# Fitting an antibody Fv to a thiolation domain

The binder covers a loop and the neighbouring helical surface of an amino acid thiolation domain-containing protein from Pseudonocardiaceae, a patch that mixes charged and hydrophobic side chains. All structures and binding changes here are computed, and none is confirmed by measurement.

Target: MARDTVLEQVEQCWRGVAPDPDLVPAPDENLFRGDVDSFVFIQFVRALGARFQVELPLVEIFENPTFRTVADCIGRTGE

Starting Fv: VH: EVQLQQSGAELVKAGASVKLSCPASGLTILDHDIHWVKQRPEQGLEWIGRIVPEIGYTKFDPKFQGKATITADTSSNTAYLQLSSLTSEDTAVYYCARSYKRALDYWGQGTTLTVSS VL: DIQMTQSSSSFSVSLGDRVTITCKATEDIGSDLAWYQQKPGSAPRLLISGASSLQTGVPSRFSGSGSGKDYTLSITSLQTEDVATYYCQQYYDLPYTFGGGTKLEIK

Folding the sequences together gives this model.
């Protein structure tokens, strides 16, 4: 329930940085296939960390760069 | 203007290690992934790996795990490739390159490494 | 690993020819395909990314096409400066891999 709400916010934030805001990847899709550089992805993750007031584990997220991974990390308060 | 000004040719003995440098100008390496590519005449181009300089995150072709180490020094705007336990198979030209939207849009001029016995 | 195959290692060509270089992947790479030009003694130069997107400063006589596993680089009206080796490269999945190269030689 709470993670589904977080996932929607992660996807919404992605539209703000994606080359095509109408093209939203599936929750388990690898985000690096969409013409997004690592720098832009780091900025995206850091912006989400600031929004939710958590420090997100960039290395863990880079190992499996999906919306679901990011949302799961946000849902684990204090990380 | 973007430049990746690789270090000069190296002659190194088998069994030793070498550290090749890739200083950048006209770009800040924090903003880009930096890749390393090996070229031998009979083997063509081989992707070694890449670094995300801002966080130090690296990925390698499994063939180069344990052989290659990639680092970056953001204060000097320089990426590095270290090769260990050198053999004649390591004799090659080594390129650094940056990526933009994952394609390698700027390449250094290459560093020729020769491994002697 | 995704293997990239360029079936011809070299072509003998004449100035003004239309030249087509092919590249085949072992699996669908979603048009995450680049073409590089390399002249002797020089680094590769990116010509095309995303299978068909021409890089700034690359002459319009170069074009790329294809999807799935099969890709082509075309040169219309070959010029002397186009004599080089051409490599395809997939960036769909790690490790990134290159084709074996196709060398153009003047007849």
């Amino acid at each position: 329930m709470a993670r589904d709400t977080v996932l929607e916010q992660v996807e919404q934030c992605w539209r703000g940085v994606a080359p095509d805001p109408d093209l939203v990847p599936a929750p388990d899709e690898n985000l690096f296939r969409g013409d997004v550089d690592s720098f832009v992805f780091i900025q995206f993750v850091r912006a989400l960390g600031a929004r939710f007031q958590v420090e997100l584990p960039l290395v863990e997220i880079f190992e499996n760069p999906t919306f679901r991974t990011v949302a799961d990390c946000i849902g684990r308060t204090g990380e | 203007e973007v430049q990746l000004q690789q270090s000069g040719a190296e002659l190194v003995k088998a069994g030793a290690s070498v550290k090749l440098s890739c200083p950048a100008s006209g770009l800040t390496i924090l903003d880009h992934d930096i890749h390393w590519v090996k070229q031998r005449p009979e083997q063509g181009l081989e992707w070694i790996g890449r670094i995300v300089p801002e966080i130090g995150y690296t990925k390698f072709d499994p063939k180069f795990q344990g052989k290659a180490t990639i680092t970056a020094d953001t204060s000097s705007n320089t990426a590095y490739l270290q090769l260990s336990s050198l053999t004649s198979e390591d004799t090659a030209v080594y390129y650094c390159a940056r990526s933009y939207k994952r394609a390698l849009d700027y390449w250094g001029q290459g560093t020729t490494l020769t491994v002697s016995s | 690993d995704i293997q990239m195959t360029q079936s011809s290692s070299s072509f003998s060509v004449s100035l003004g020819d239309r030249v087509t270089i092919t590249c085949k992947a072992t699996e669908d790479i979603g048009s995450d395909l680049a073409w590089y030009q390399q002249k002797p003694g020089s680094a590769p130069r990116l010509l095309i990314s995303g299978a068909s997107s021409l890089q700034t400063g690359v002459p319009s006589r170069f074009s790329g096409s294809g999807s799935g596993k099969d890709y082509t680089l075309s040169i219309t009206s070959l010029q002397t400066e186009d004599v080089a080796t051409y490599y395809c490269q997939q960036y769909y999945d790690l490790p990134y891999t290159f084709g074996g190269g196709t060398k153009l030689e003047i007849k």

Numbering runs sequentially along each chain. Each mutant is built on and compared with the reference, meaning the best design so far.

## Around the target's R33 loop and S38

The first mutant is heavy-chain D31T+D33Y. D31 rests against target F39, and D33 hydrogen-bonds to target S38. The mutant is predicted to associate far less readily than the starting design. No reliable pose emerges, though tyrosine may be too bulky for a short polar contact.

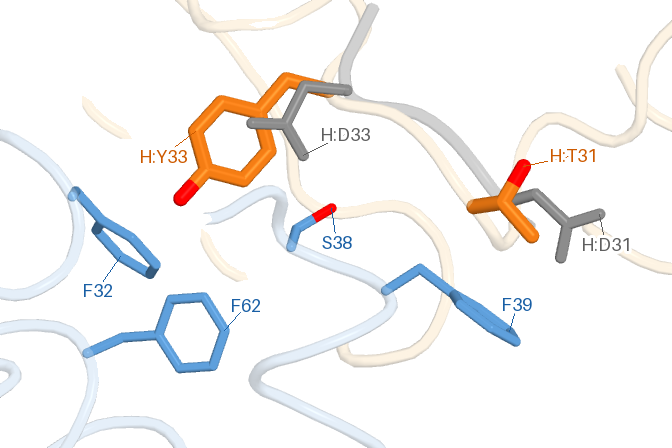
Heavy-chain D31T+D33Y near target F32, S38, F39 and F62, with old side chains gray, new ones orange and target residues blue. These views use one predicted model apiece and draw its polar contacts as dashes; the discussion ignores those that don't recur across predictions.

Heavy-chain D31F+Y57I+R102L changes D31 and two well-connected residues. Y57 lies against target V59, F62 and E63, hydrogen-bonding to the last, while R102 touches target F32 and R33 and bonds to their backbone. Against the reference, computed binding is worse. The pose is uncertain, but three hydrophobic replacements plausibly cost useful hydrogen bonds.

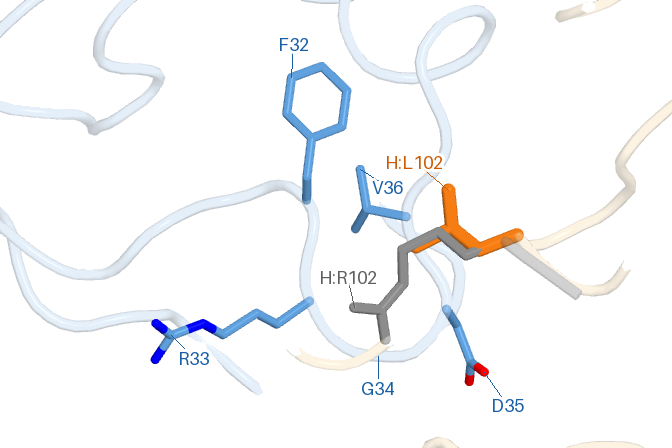
Heavy-chain R102L beside target residues F32 to V36.

Heavy-chain R102Y + light-chain Y92T alters two neighbours of target R33, which Y92 holds through packing and a backbone hydrogen bond. The pair is expected to leave the Fv far less able to bind. It cannot be placed confidently, perhaps because two supports for one loop change together.

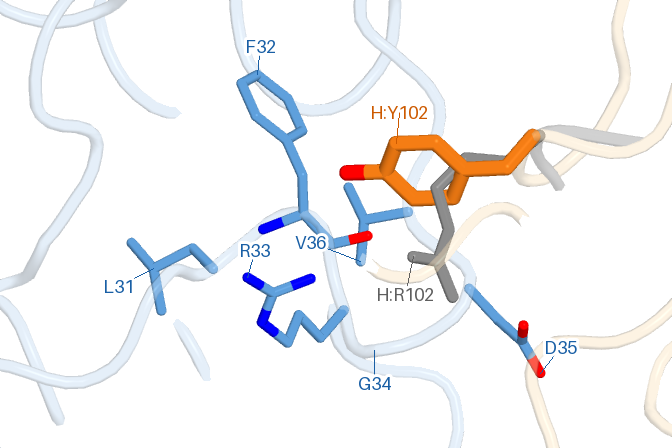
Heavy-chain R102Y overlaid on the reference pose, with target L31 to V36.

Heavy-chain Y100F + light-chain D32E changes residues that only graze target D37 and R33, respectively. This leaves a far stronger predicted binder, which becomes the reference. Light-chain E32 now lies against target R33 and hydrogen-bonds to the backbone of target G34, while heavy-chain F100 has no steady contact. Heavy-chain R102 gains contact with target V36 and D37 but loses its bond to the R33 backbone. Glutamate's extra reach is a plausible explanation, although neither mutation is tested alone.

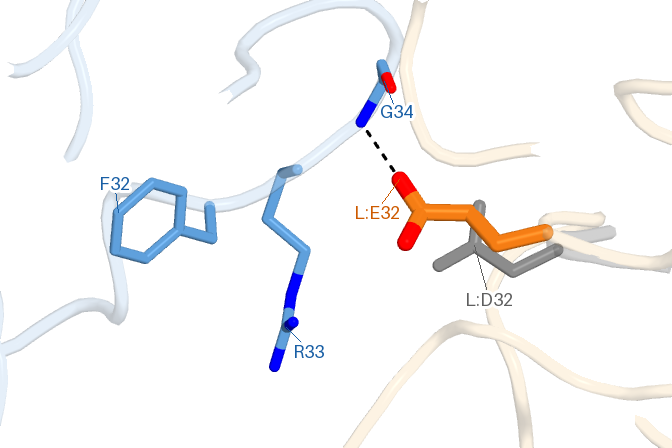
Light-chain D32E with target F32, R33 and G34.

## The helical face and the adjoining loop

In heavy-chain L30S+D33S+Y57R, L30 starts without a steady contact, D33 bonds to target S38, and Y57 covers the patch around target F62. What this does, basically, is sharply reduce predicted binding. With no dependable pose, the contacts cannot say why.

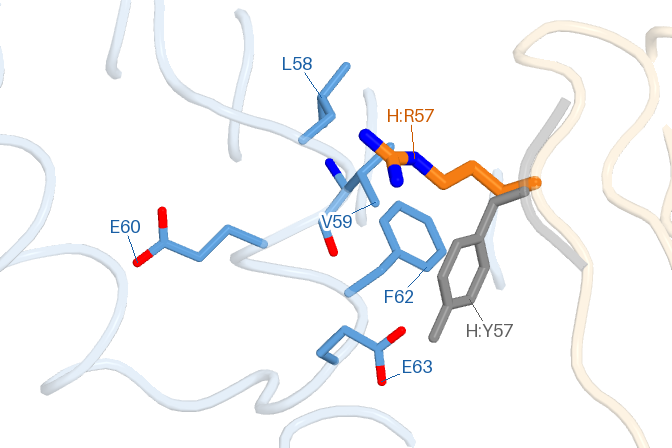
Heavy-chain Y57R overlaid on the reference pose, near target V59, F62 and E63.

Heavy-chain Y57R+S99E pairs the same tyrosine replacement with a change at S99, which has no stable target partner. The model suggests affinity far below the reference. Placement is again uncertain, and the two new charges may be poorly accommodated in this background.

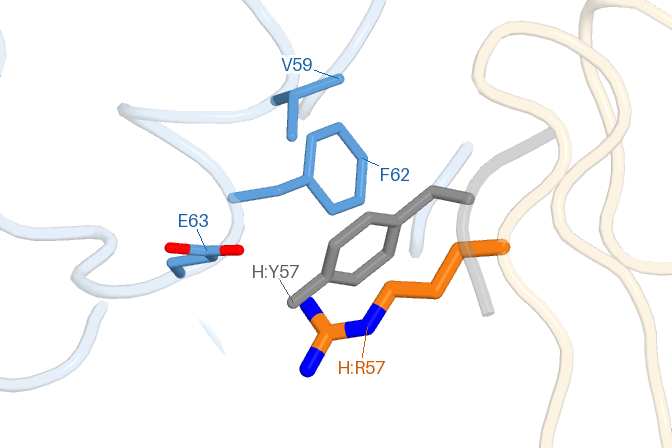
Heavy-chain Y57R with target V59, F62 and E63.

Next is heavy-chain I55V+R102F. I55 touches target L58 and F62, while R102 lies along the target loop, bonding to the backbone of F32 and G34. The mutant is predicted to associate far less readily. No clear pose results, but valine offers less hydrophobic surface and phenylalanine cannot donate arginine's hydrogen bonds, so either could contribute.

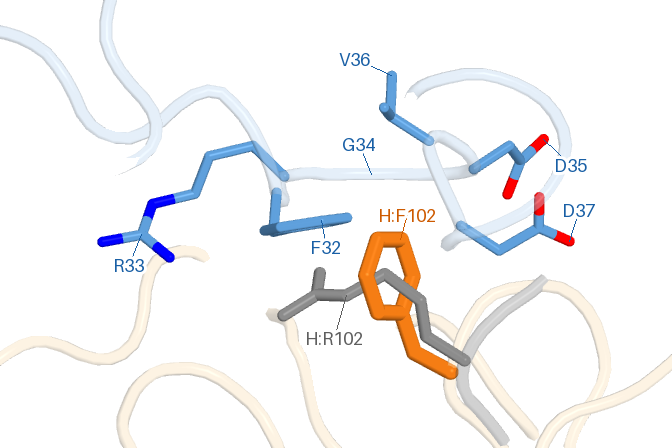
Heavy-chain R102F overlaid on the reference pose, with target F32 to D37.

Heavy-chain E54L+Y57K replaces the tyrosine beside target E63 and a glutamate that touches target I42 and forms a salt bridge with R46. Compared with the reference, modelled binding is far worse. The geometry is unresolved, and lysine may replace the ring's packing poorly.

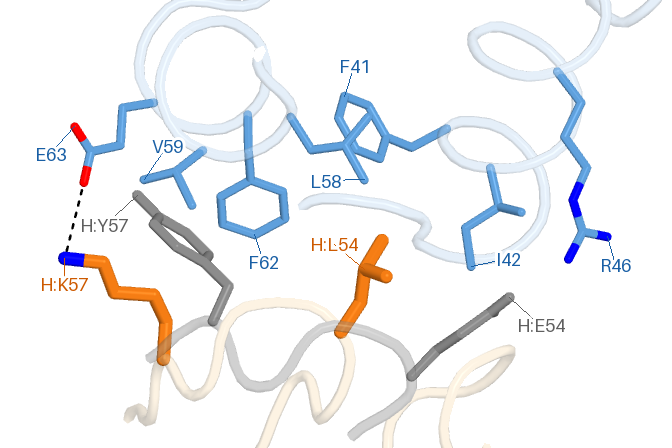
Heavy-chain E54L+Y57K near target I42, R46, F62 and E63.

Heavy-chain Y57K+R102K + light-chain Y92R changes the contact with target E63 and two contacts with the target's R33 loop. The Fv is expected to be far less able to bind. There is no trustworthy pose, though extra positive charge near target R33 could be repulsive, and lysine has fewer hydrogen-bonding options than arginine.

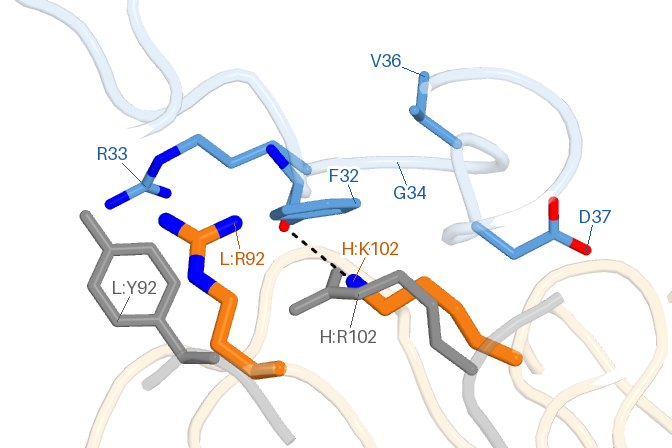
Heavy-chain R102K + light-chain Y92R with target F32, R33, G34, V36 and D37.

Heavy-chain D33S+Y57R+S99E changes the partners of target S38 and E63, along with the noncontacting S99. The result is a stronger predicted binder and the new reference.

The pose shifts. Heavy-chain S33 hydrogen-bonds to target S38, including through backbone, and heavy-chain R57 leans on target F62 while forming a salt bridge with E63. Heavy-chain D31 and H32 settle against target F39, and D31 takes over the bridge to target R46 from heavy-chain E54. Meanwhile, heavy-chain K101 releases target D35 and D37, and heavy-chain E99 sits near the like-charged target D37.

Only D33S separates this mutant from Y57R+S99E, so serine matters here, perhaps by making room for the shift. Yet D33S+Y57R fares badly alongside L30S without S99E, which suggests that the benefit depends on the combination.

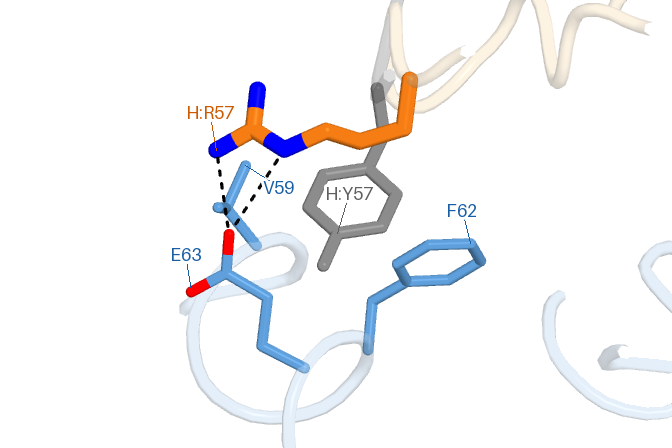
Heavy-chain Y57R beside target V59, F62 and E63.

## The rim near target F39 and R46

Heavy-chain L30S + light-chain S31N changes the periphery: L30 brushes target I42 and R46, and S31 has no lasting contact. Basically, the pair boosts predicted binding, and both mutations enter the reference. Heavy-chain S30 still only brushes those residues and light-chain N31 finds no steady partner, so the contacts do not explain the gain.

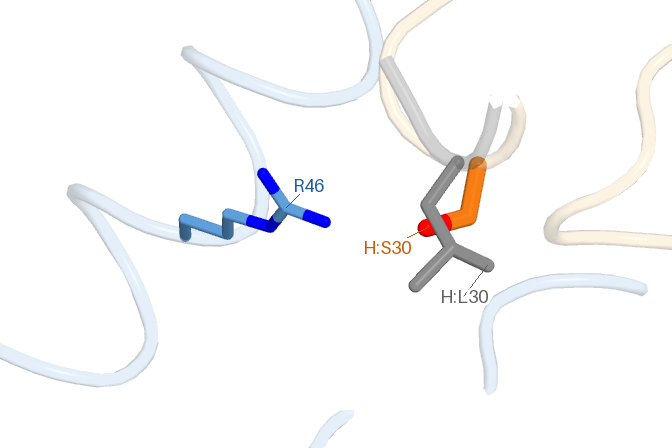
Heavy-chain L30S near target R46.

In heavy-chain D31I+S33D + light-chain D93N, D31 starts against target F39 and R46, S33 bonds to target S38, and D93 pairs with target R33. The model puts affinity far lower than before. Heavy-chain I31 keeps only the F39 contact, heavy-chain D33 still bonds to S38, and light-chain N93 reduces a salt bridge to a hydrogen bond. Heavy-chain E54 and K101 recover earlier contacts, but heavy-chain R50 loses its bridge to target D35, and packing on target L58 and F62 thins. The net loss of charge pairs is a likely cause.

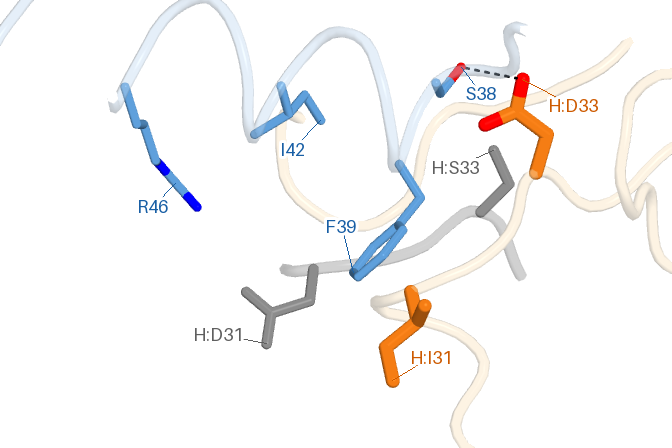
Heavy-chain D31I+S33D with target S38, F39, I42 and R46.

Heavy-chain D31W+R102Y replaces the partner of target F39 and R46, plus the arginine now resting on target D37. This mutant is predicted to associate far less readily than the reference. It has no convincing pose, and large neutral rings may suit these charged neighbours poorly.

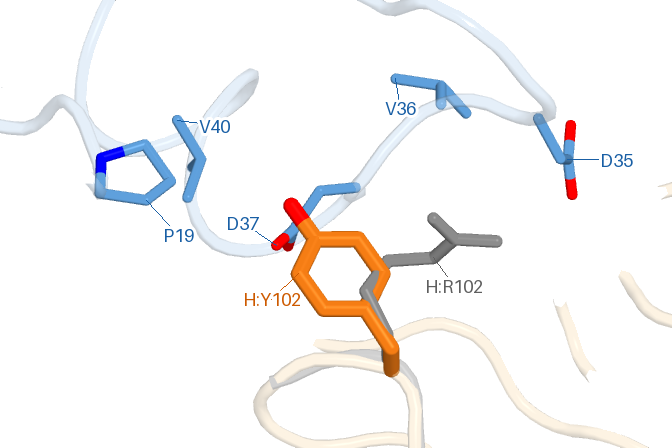
Heavy-chain R102Y overlaid on the reference pose, near target D35, V36, D37 and V40.

## Between target S38 and F62

Heavy-chain V52I+I55M + light-chain L94F reshapes three hydrophobic residues. V52 touches target S38 and F62, I55 covers target L58, V59 and F62, and L94 meets target D35. Against the reference, computed binding is worse. Heavy-chain I52 and light-chain F94 keep the same partners, but heavy-chain M55 trades target L58 and V59 for F41. Light-chain D93 loses its bridge to target R33, and heavy-chain E99 approaches the acidic target D35. The altered packing may therefore disturb charge pairing elsewhere.

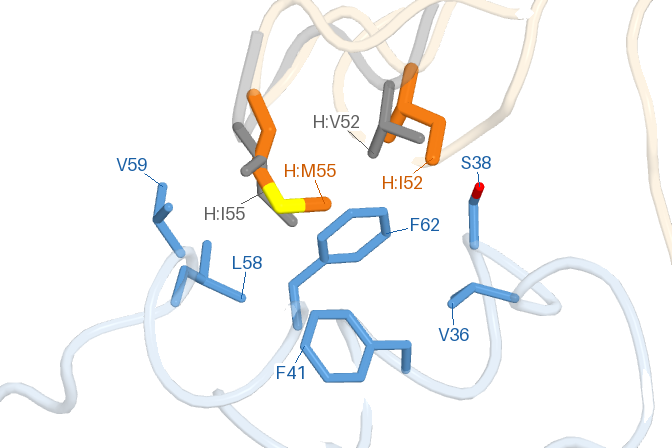
Heavy-chain V52I+I55M near target S38, F41, L58, V59 and F62.

Heavy-chain S33N+V52I + light-chain Y92I changes two neighbours of target S38 and the tyrosine against target R33. The Fv is expected to be far less able to bind. It adopts a different pose, with heavy-chain N33 bonding to target Q9, heavy-chain I52 touching target F52, and light-chain I92 lacking steady contact. Crowding near target S38 or loss of the ring could disfavor the original site.

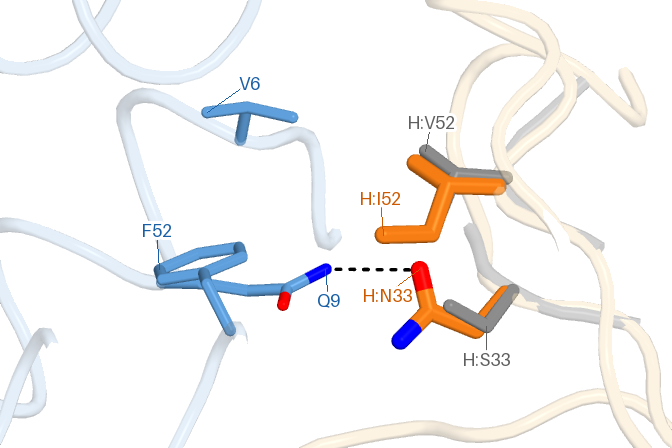
Heavy-chain S33N+V52I with target V6, Q9 and F52, the reference binder overlaid on the mutant's pose.

## The whole interface

The best design carries heavy-chain L30S+D33S+Y57R+S99E+Y100F and light-chain S31N+D32E. It is predicted to bind far better than the start, with a confidently modelled interface.

Final Fv: VH: EVQLQQSGAELVKAGASVKLSCPASGLTISDHSIHWVKQRPEQGLEWIGRIVPEIGRTKFDPKFQGKATITADTSSNTAYLQLSSLTSEDTAVYYCAREFKRALDYWGQGTTLTVSS VL: DIQMTQSSSSFSVSLGDRVTITCKATEDIGNELAWYQQKPGSAPRLLISGASSLQTGVPSRFSGSGSGKDYTLSITSLQTEDVATYYCQQYYDLPYTFGGGTKLEIK

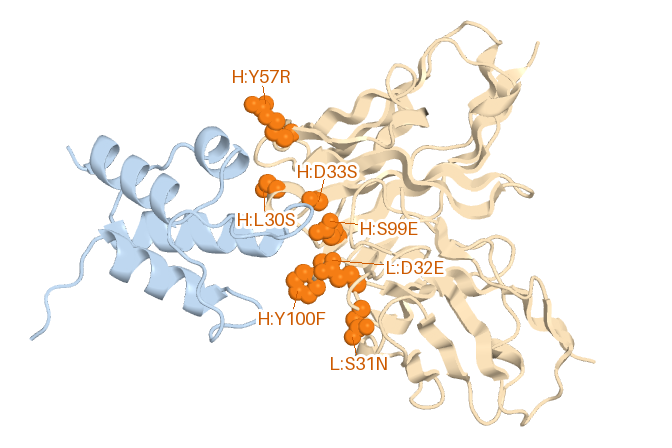
The final complex, with the target pale blue, the binder pale orange and side chains that differ from the start as orange spheres.

The predictions favor surrounding target R33 with acids and an aromatic ring, here light-chain E32, D93 and Y92. Target D35 takes a positive charge from heavy-chain R50, a hydrogen bond from light-chain Y96 and packing from light-chain L94. Arginine is favored at heavy-chain 102, since every mutant replacing it loses, although always with other mutations present.

On the helical face, the favored heavy-chain residues are an acid at 31 for target R46, rings at 32 and 100 against target F39, and branched V52 and I55 around target F62. Small, polar heavy-chain S33 at target S38 and basic R57 at target E63 are favored as a set with heavy-chain E99.

The predictions argue against bulk at heavy-chain 33, against trading charged contacts for hydrophobic ones, and against assuming that part of a successful combination will work without the rest.